Side-chain requirements for a nanobody against a GntR-type helix-turn-helix domain

A surface that mixes hydrophobic side chains with polar groups and exposed backbone poses a double problem: a binder must cover the nonpolar atoms while replacing the hydrogen bonds that the polar ones make with water. The HTH gntR-type domain-containing protein from Enterobacteriaceae presents such a site, spread over helices and adjoining loops, and the binder here is a 125-residue nanobody. All structures and effects on binding are computational predictions, and none is measured.

Target sequence: MGHKPLYRQIADRIREQITCGELKPGDALPTESALQTEFGVSRVTVRQALRQLVEQQILESIQGSGTYVKEERVNYDYFSVNQF

Starting nanobody: QVQLVESGGGSVQAGGSLRLSCAASGQTSSIKKVGWFRQAPGKEREGVAALIIALGTTYYADSVKGRFTVSLDNAKNTVYLQMNSLKPEDTALYYCAAGTGIDDPPDDPAGYDYWGQGTQVTVSA

Structure prediction before any mutation:
């Protein structure tokens, strides 16, 4: 085998899309269902990939609305309440 | 439905090269991974190489790494297996396979929904 877990591969692909500009800060990601279809993977795998990216502060999950590319590039504590 | 047709098999001396082709037809937009498997007489079918299309990642069995290359020509709906530095141990019936999901490991035949009839590769010493 010799390769990383599937959910990490998907997370790396999404991170690549952000880095190259296919997904821009503030953009909504496709739905979990659409991501399942695009990659041909289970919902569990999609959720694991998205969770990793949210934990890494690359994405933001807004309950009832979706998952978005974070507007702030680097922030160790939440967004810094003085972002304005 | 997807149909897979292999070609390019044959006999070659050790150290030689062959390129296998697998032409896909039908509802090919549902295919998320393609793979090559082989089965020698008296042995179990084993995964040789695979390509996960959306991720652009490849898998190779340890026994073929550095010698075999899998690739895809989307315009022709054709997957290739370039086999270099062939050894007698590579002698087998080679199968092309396609899967609609990628949750199963790429070397697991259970993850593949469509199979070709196979093409024979024979490598003489």
């Amino acid at each position: 085998m010799g390769h990383k877990p599937l959910y990490r591969q998907i997370a790396d692909r999404i991170r690549e899309q952000i880095t190259c500009g296919e997904l821009k800060p503030g953009d909504a990601l496709p739905t979990e269902s659409a991501l399942q279809t695009e990659f041909g993977v289970s919902r569990v795998t999609v959720r694991q990939a998205l969770r990793q990216l949210v934990e890494q502060q690359i994405l933001e999950s807004i309950q009832g609305s979706g998952t978005y590319v974070k507007e702030e590039r680097v922030n160790y504590d939440y967004f810094s309440v003085n972002q304005f | 439905q997807v149909q897979l047709v292999e070609s390019g098999g044959g006999s070659v001396q050790a150290g030689g090269s062959l390129r296998l082709s697998c032409a896909a037809s039908g509802q090919t937009s549902s295919i998320k991974k393609v793979g090559w498997f082989r089965q020698a007489p008296g042995k179990e079918r084993e995964g040789v190489a695979a390509l996960i299309i959306a991720l652009g990642t490849t898998y190779y069995a340890d026994s073929v790494k550095g010698r075999f290359t899998v690739s895809l020509d989307n315009a022709k709906n054709t997957v290739y297996l370039q086999m270099n530095s062939l050894k007698p141990e590579d002698t087998a019936l080679y199968y092309c396979a396609a899967g609609t999901g990628i949750d199963d490991p790429p070397d697991d035949p259970a993850g593949y929904d469509y199979w070709g009839q196979g093409t024979q590769v024979t490598v003489s010493a």

Numbering is sequential along each chain and follows no antibody scheme. Each round mutates the template, the best nanobody so far. Initially, its CDR2 loop covers target Q9, I10, R13 and F39, CDR1 reaches target T37, and CDR3 lies against target M1, L6, T45 and the G40–S42 loop.

Round 1. I102F and D107F are made together in CDR3. Binder I102 rests against target L6 and V41 and forms a main-chain hydrogen bond with target G40, while binder D107 grazes target M1. Predicted affinity is diminished versus the template. The variant has no reliable modelled placement, and this round alone cannot show which phenylalanine is responsible.

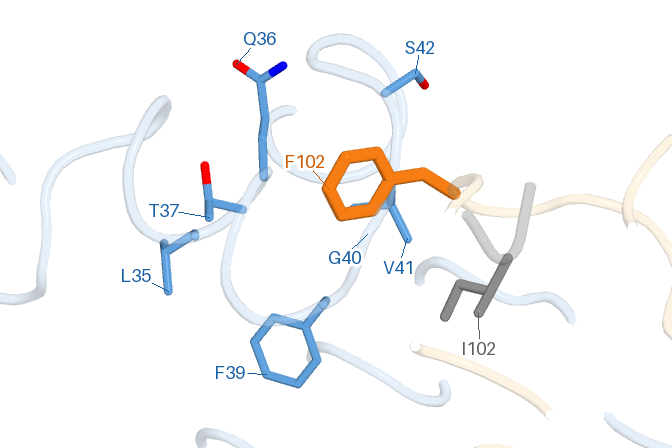
I102F overlaid on the template pose near target F39, G40 and V41, with the old side chain gray, the new one orange and target residues blue. In every panel, a dashed line is a polar contact in that particular model; only those that persist from model to model count as bonds in the text.

Round 2. I102L replaces the isoleucine lying against target L6 and V41 with its isomer. The variant shows poorer predicted binding, and no dependable complex emerges. Because size and hydrophobicity hardly change, the fit probably depends on where the side chain branches.

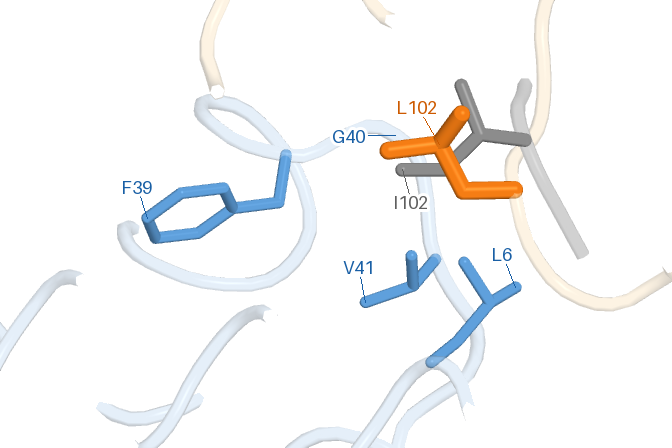
I102L beside target L6, F39, G40 and V41.

Round 3. L55K alters the CDR2 leucine nestled among target Q9, I10, R13 and F39. If this mutation is made, modelled binding goes down. The new contacts are uncertain, but lysine would bring a positive charge close to target R13 and onto nonpolar I10 and F39, both plausible penalties.

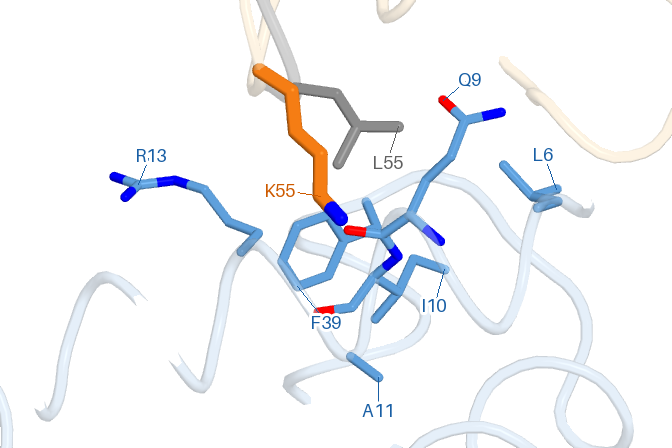
L55K overlaid on the template pose, with target Q9, I10, R13 and F39.

Round 4. D103N neutralises a CDR3 aspartate that touches target V41 and hydrogen-bonds to target T45 and the S42 backbone. The mutation appears to impair computed binding, and leaves the nanobody's position unresolved. Asparagine has nearly the same shape, which suggests that these partners prefer a charged carboxylate as their acceptor.

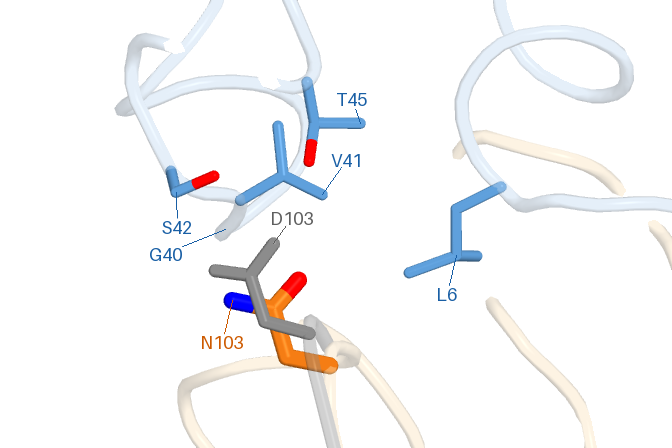
D103N beside target V41, S42 and T45.

Round 5. K32N shortens the CDR1 lysine that hydrogen-bonds to the backbone of target T37. Under this variant, interaction with the target is expected to be disfavoured. No trustworthy geometry is obtained; asparagine may be too short to reach that backbone, and it also lacks the charge.

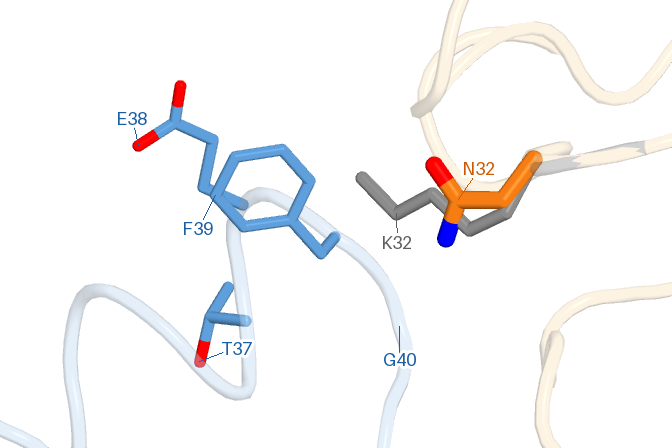
K32N overlaid on the template pose, with target T37, E38 and F39.

Round 6. P106I replaces a CDR3 proline that leans on target M1. Computed affinity is lower than the template's, and the contacts of the isoleucine cannot be assigned. Since both residues are nonpolar, the loss may reflect the backbone restraint that the proline ring supplies.

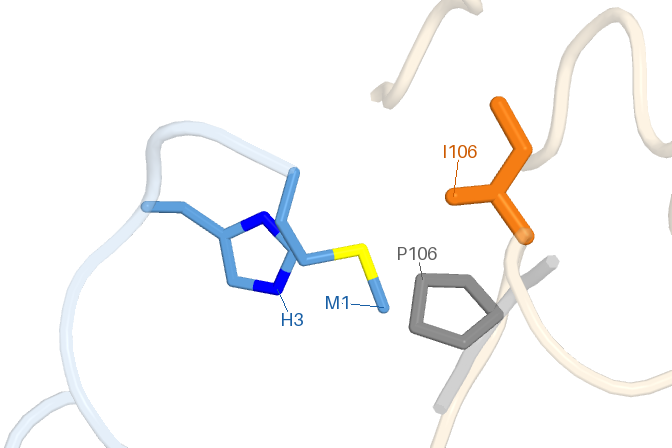
P106I overlaid on the template pose, with target M1 and H3.

Round 7. L55G removes the side chain that covers target Q9, I10, R13 and F39. The variant shows weaker modelled binding and adopts no well-defined position. Glycine presumably leaves the hydrophobic patch uncovered and may also loosen CDR2.

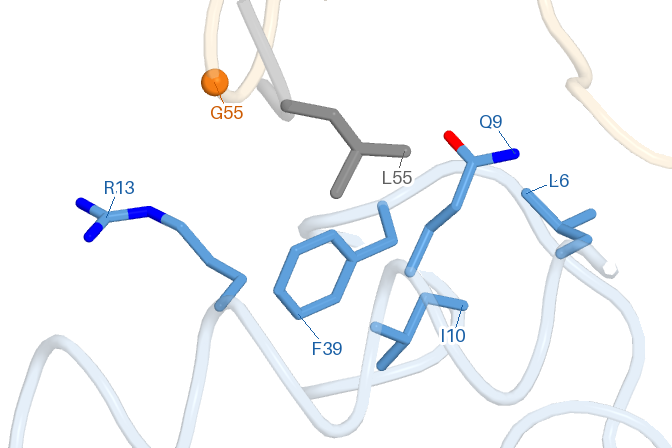
L55G overlaid on the template pose, with target Q9, I10, R13 and F39.

Round 8. L55V offers the leucine's neighbours, target Q9, I10, R13 and F39, a shorter, β-branched side chain. With this mutation, predicted binding falls. Its contacts remain undetermined, but the lysine, glycine and valine results together suggest that the patch needs both nonpolar character and the reach of leucine.

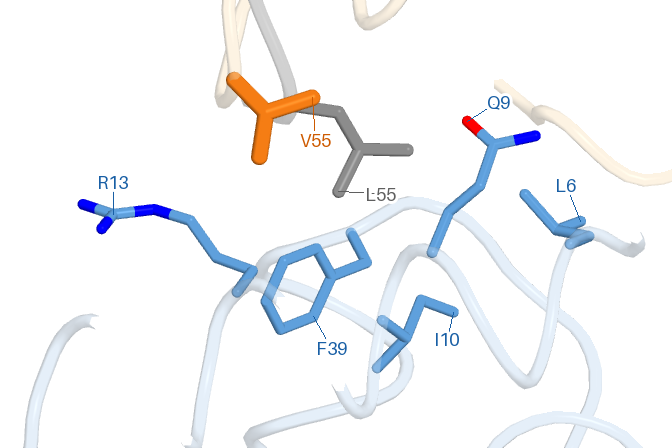
L55V overlaid on the template pose, with target Q9, I10, R13 and F39.

Round 9. P105T changes a CDR3 proline that has no persistent contact with the target. It appears to weaken predicted binding, and no convincing arrangement of the chains results. Contacts do not explain this, although the proline may shape the loop that presents binder I102 and D103.

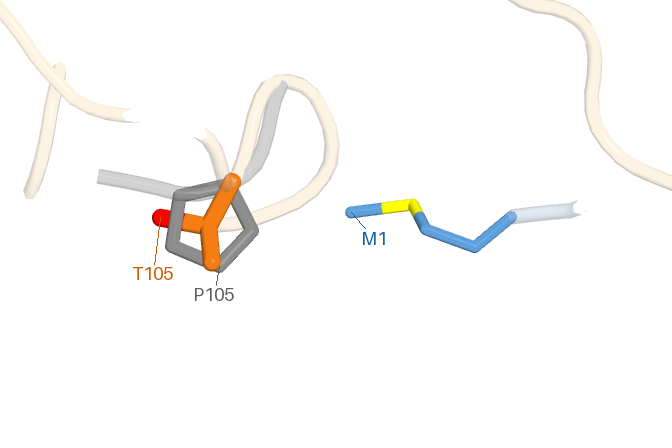
P105T overlaid on the template pose, with target M1.

Round 10. D107F is made alone, still on the starting nanobody, replacing the aspartate that brushes target M1. Under this variant, interaction is predicted to be strongly favoured, and it becomes the template. Binder F107 has no lasting target contact, but binder T57 and Y59 gain hydrogen bonds to target Q9. The benefit therefore seems indirect, perhaps arising from a resettled CDR3 or the removed charge. By comparison, I102F is the likely cause of the loss in round 1.

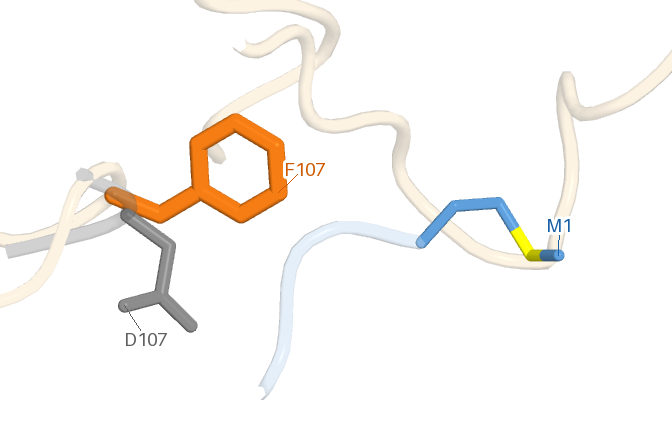
D107F shown with target M1.

Round 11. K32Y replaces the lysine that hydrogen-bonds to the target T37 backbone and now also lies against target F39. Predicted affinity is greatly diminished versus the template, with no secure placement of the nanobody. Taken with K32N, this suggests that a long, flexible, cationic donor suits this backbone better than a neutral one, whether small or aromatic.

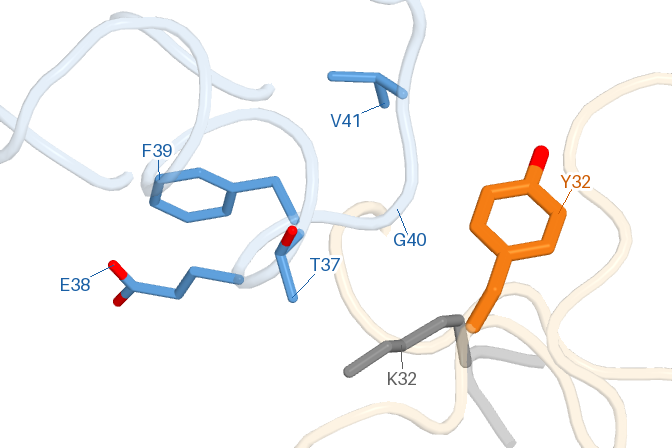
K32Y beside target T37, E38, F39 and G40.

Round 12. I52L changes a CDR2 residue that makes no consistent target contact. The variant shows better predicted binding and is carried forward. Binder L52 lightly touches target L6 and Q9, while binder K32 shifts its packing from target F39 to G40. Moving the branch outward may let the side chain reach the helix, though such faint contacts are at best a partial explanation.

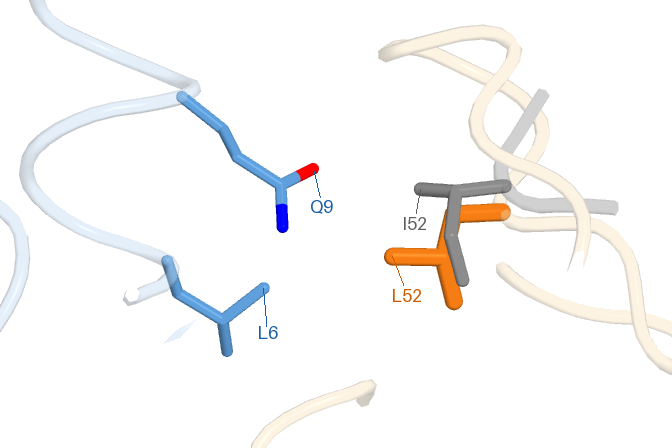
I52L beside target L6 and Q9.

Round 13. I102T puts a smaller, polar, β-branched residue where isoleucine meets target L6 and V41. If this mutation is made, computed binding goes down. Binder T102 keeps the main-chain bond to target G40 and adds hydrogen bonds to the target F39 and G40 backbone, and the backbones of binder A54 and L55 now bond to target R13. However, its packing against target L6 and V41 disappears, so that nonpolar contact seems worth more than the added hydrogen bonds.

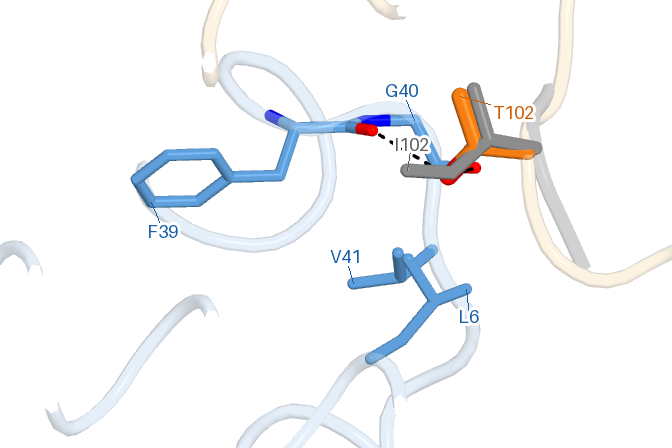
I102T beside target L6, F39, G40 and V41.

Round 14. L55F and I102Q are combined, replacing the leucine on target Q9, I10 and F39 and the isoleucine on target L6 and V41. The pair appears to impair modelled binding severely, and no credible complex is found. Phenylalanine may crowd its patch and glutamine may be too polar for the other, but their effects cannot be separated.

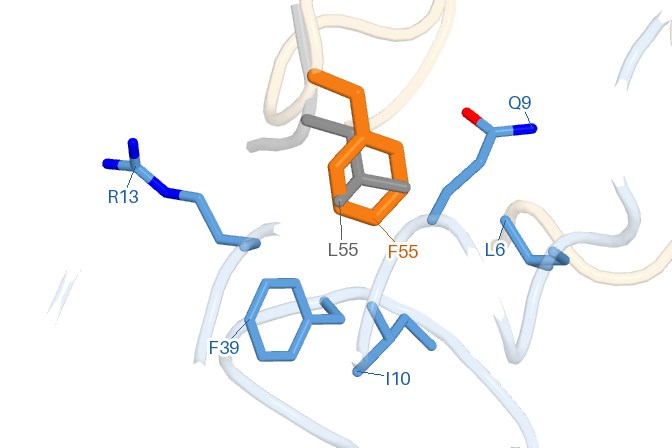
L55F beside target Q9, I10, R13 and F39.

Round 15. A54V and G101Q enlarge two small residues: the CDR2 alanine sits against target F39, and the CDR3 glycine only skims target G40. Under this variant, interaction is expected to be favoured, and both mutations enter the template. Binder V54 stays on target F39 and bonds through its backbone to target R13, while binder Q101 settles against target G40. Binder K32 regains target F39 and bonds to the E38 backbone, and binder D103 adds a hydrogen bond to target S42. The larger side chains plausibly fill out the interface, although neither can be credited alone.

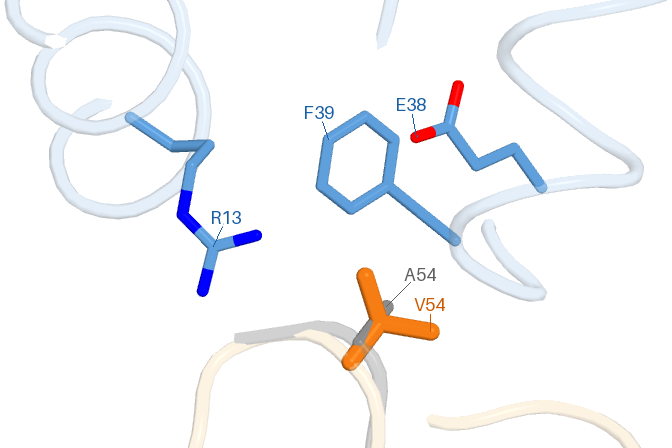
A54V beside target R13, E38 and F39.

Round 16. L55K is made on the updated template, where the leucine contacts target Q9, I10, R13 and F39. Computed affinity falls far below the template's, and the binding mode is undefined. As in round 3, a positive charge on this patch is the probable cause.

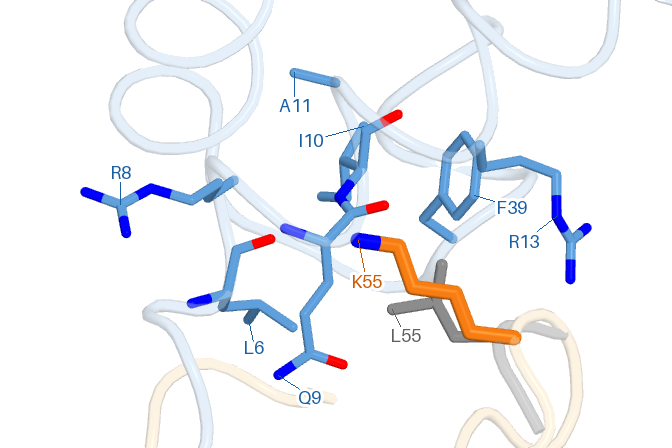
L55K overlaid on the template pose, with target Q9, I10, R13 and F39.

The best design is the round 15 template, which carries I52L, A54V, G101Q and D107F. It is predicted to bind far better than the starting nanobody, and its interface is modelled with confidence.

Final nanobody: QVQLVESGGGSVQAGGSLRLSCAASGQTSSIKKVGWFRQAPGKEREGVAALLIVLGTTYYADSVKGRFTVSLDNAKNTVYLQMNSLKPEDTALYYCAAGTQIDDPPFDPAGYDYWGQGTQVTVSA

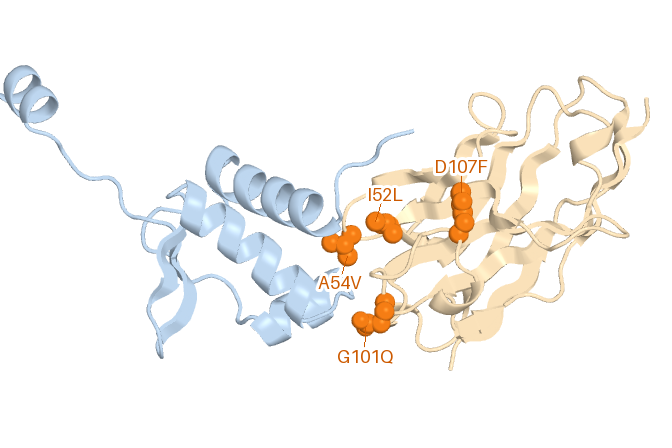
The final complex, with the target pale blue, the nanobody pale orange and side chains that differ from the start as orange spheres.

The predictions favour a binder with two closely fitted aliphatic anchors: L55 against target Q9, I10, R13 and F39, and I102 against target L6 and V41. Beside these, they favour charged hydrogen-bonding partners, with binder K32 addressing the target T37 and E38 backbone and binder D103 addressing target S42 and T45. Binder T57 and Y59 hydrogen-bond to target Q9, and the binder T58 backbone to target H3, although these positions are untested.

The predicted gains lie around this core, in leucine at binder position 52, valine at 54 together with glutamine at 101, and especially phenylalanine at 107, which seems to act indirectly. The predictions argue against shortening or charging binder L55, reshaping I102 or making it polar, neutralising K32 or D103, and replacing P105 or P106. They also caution against trading an anchor's nonpolar contact for extra hydrogen bonds.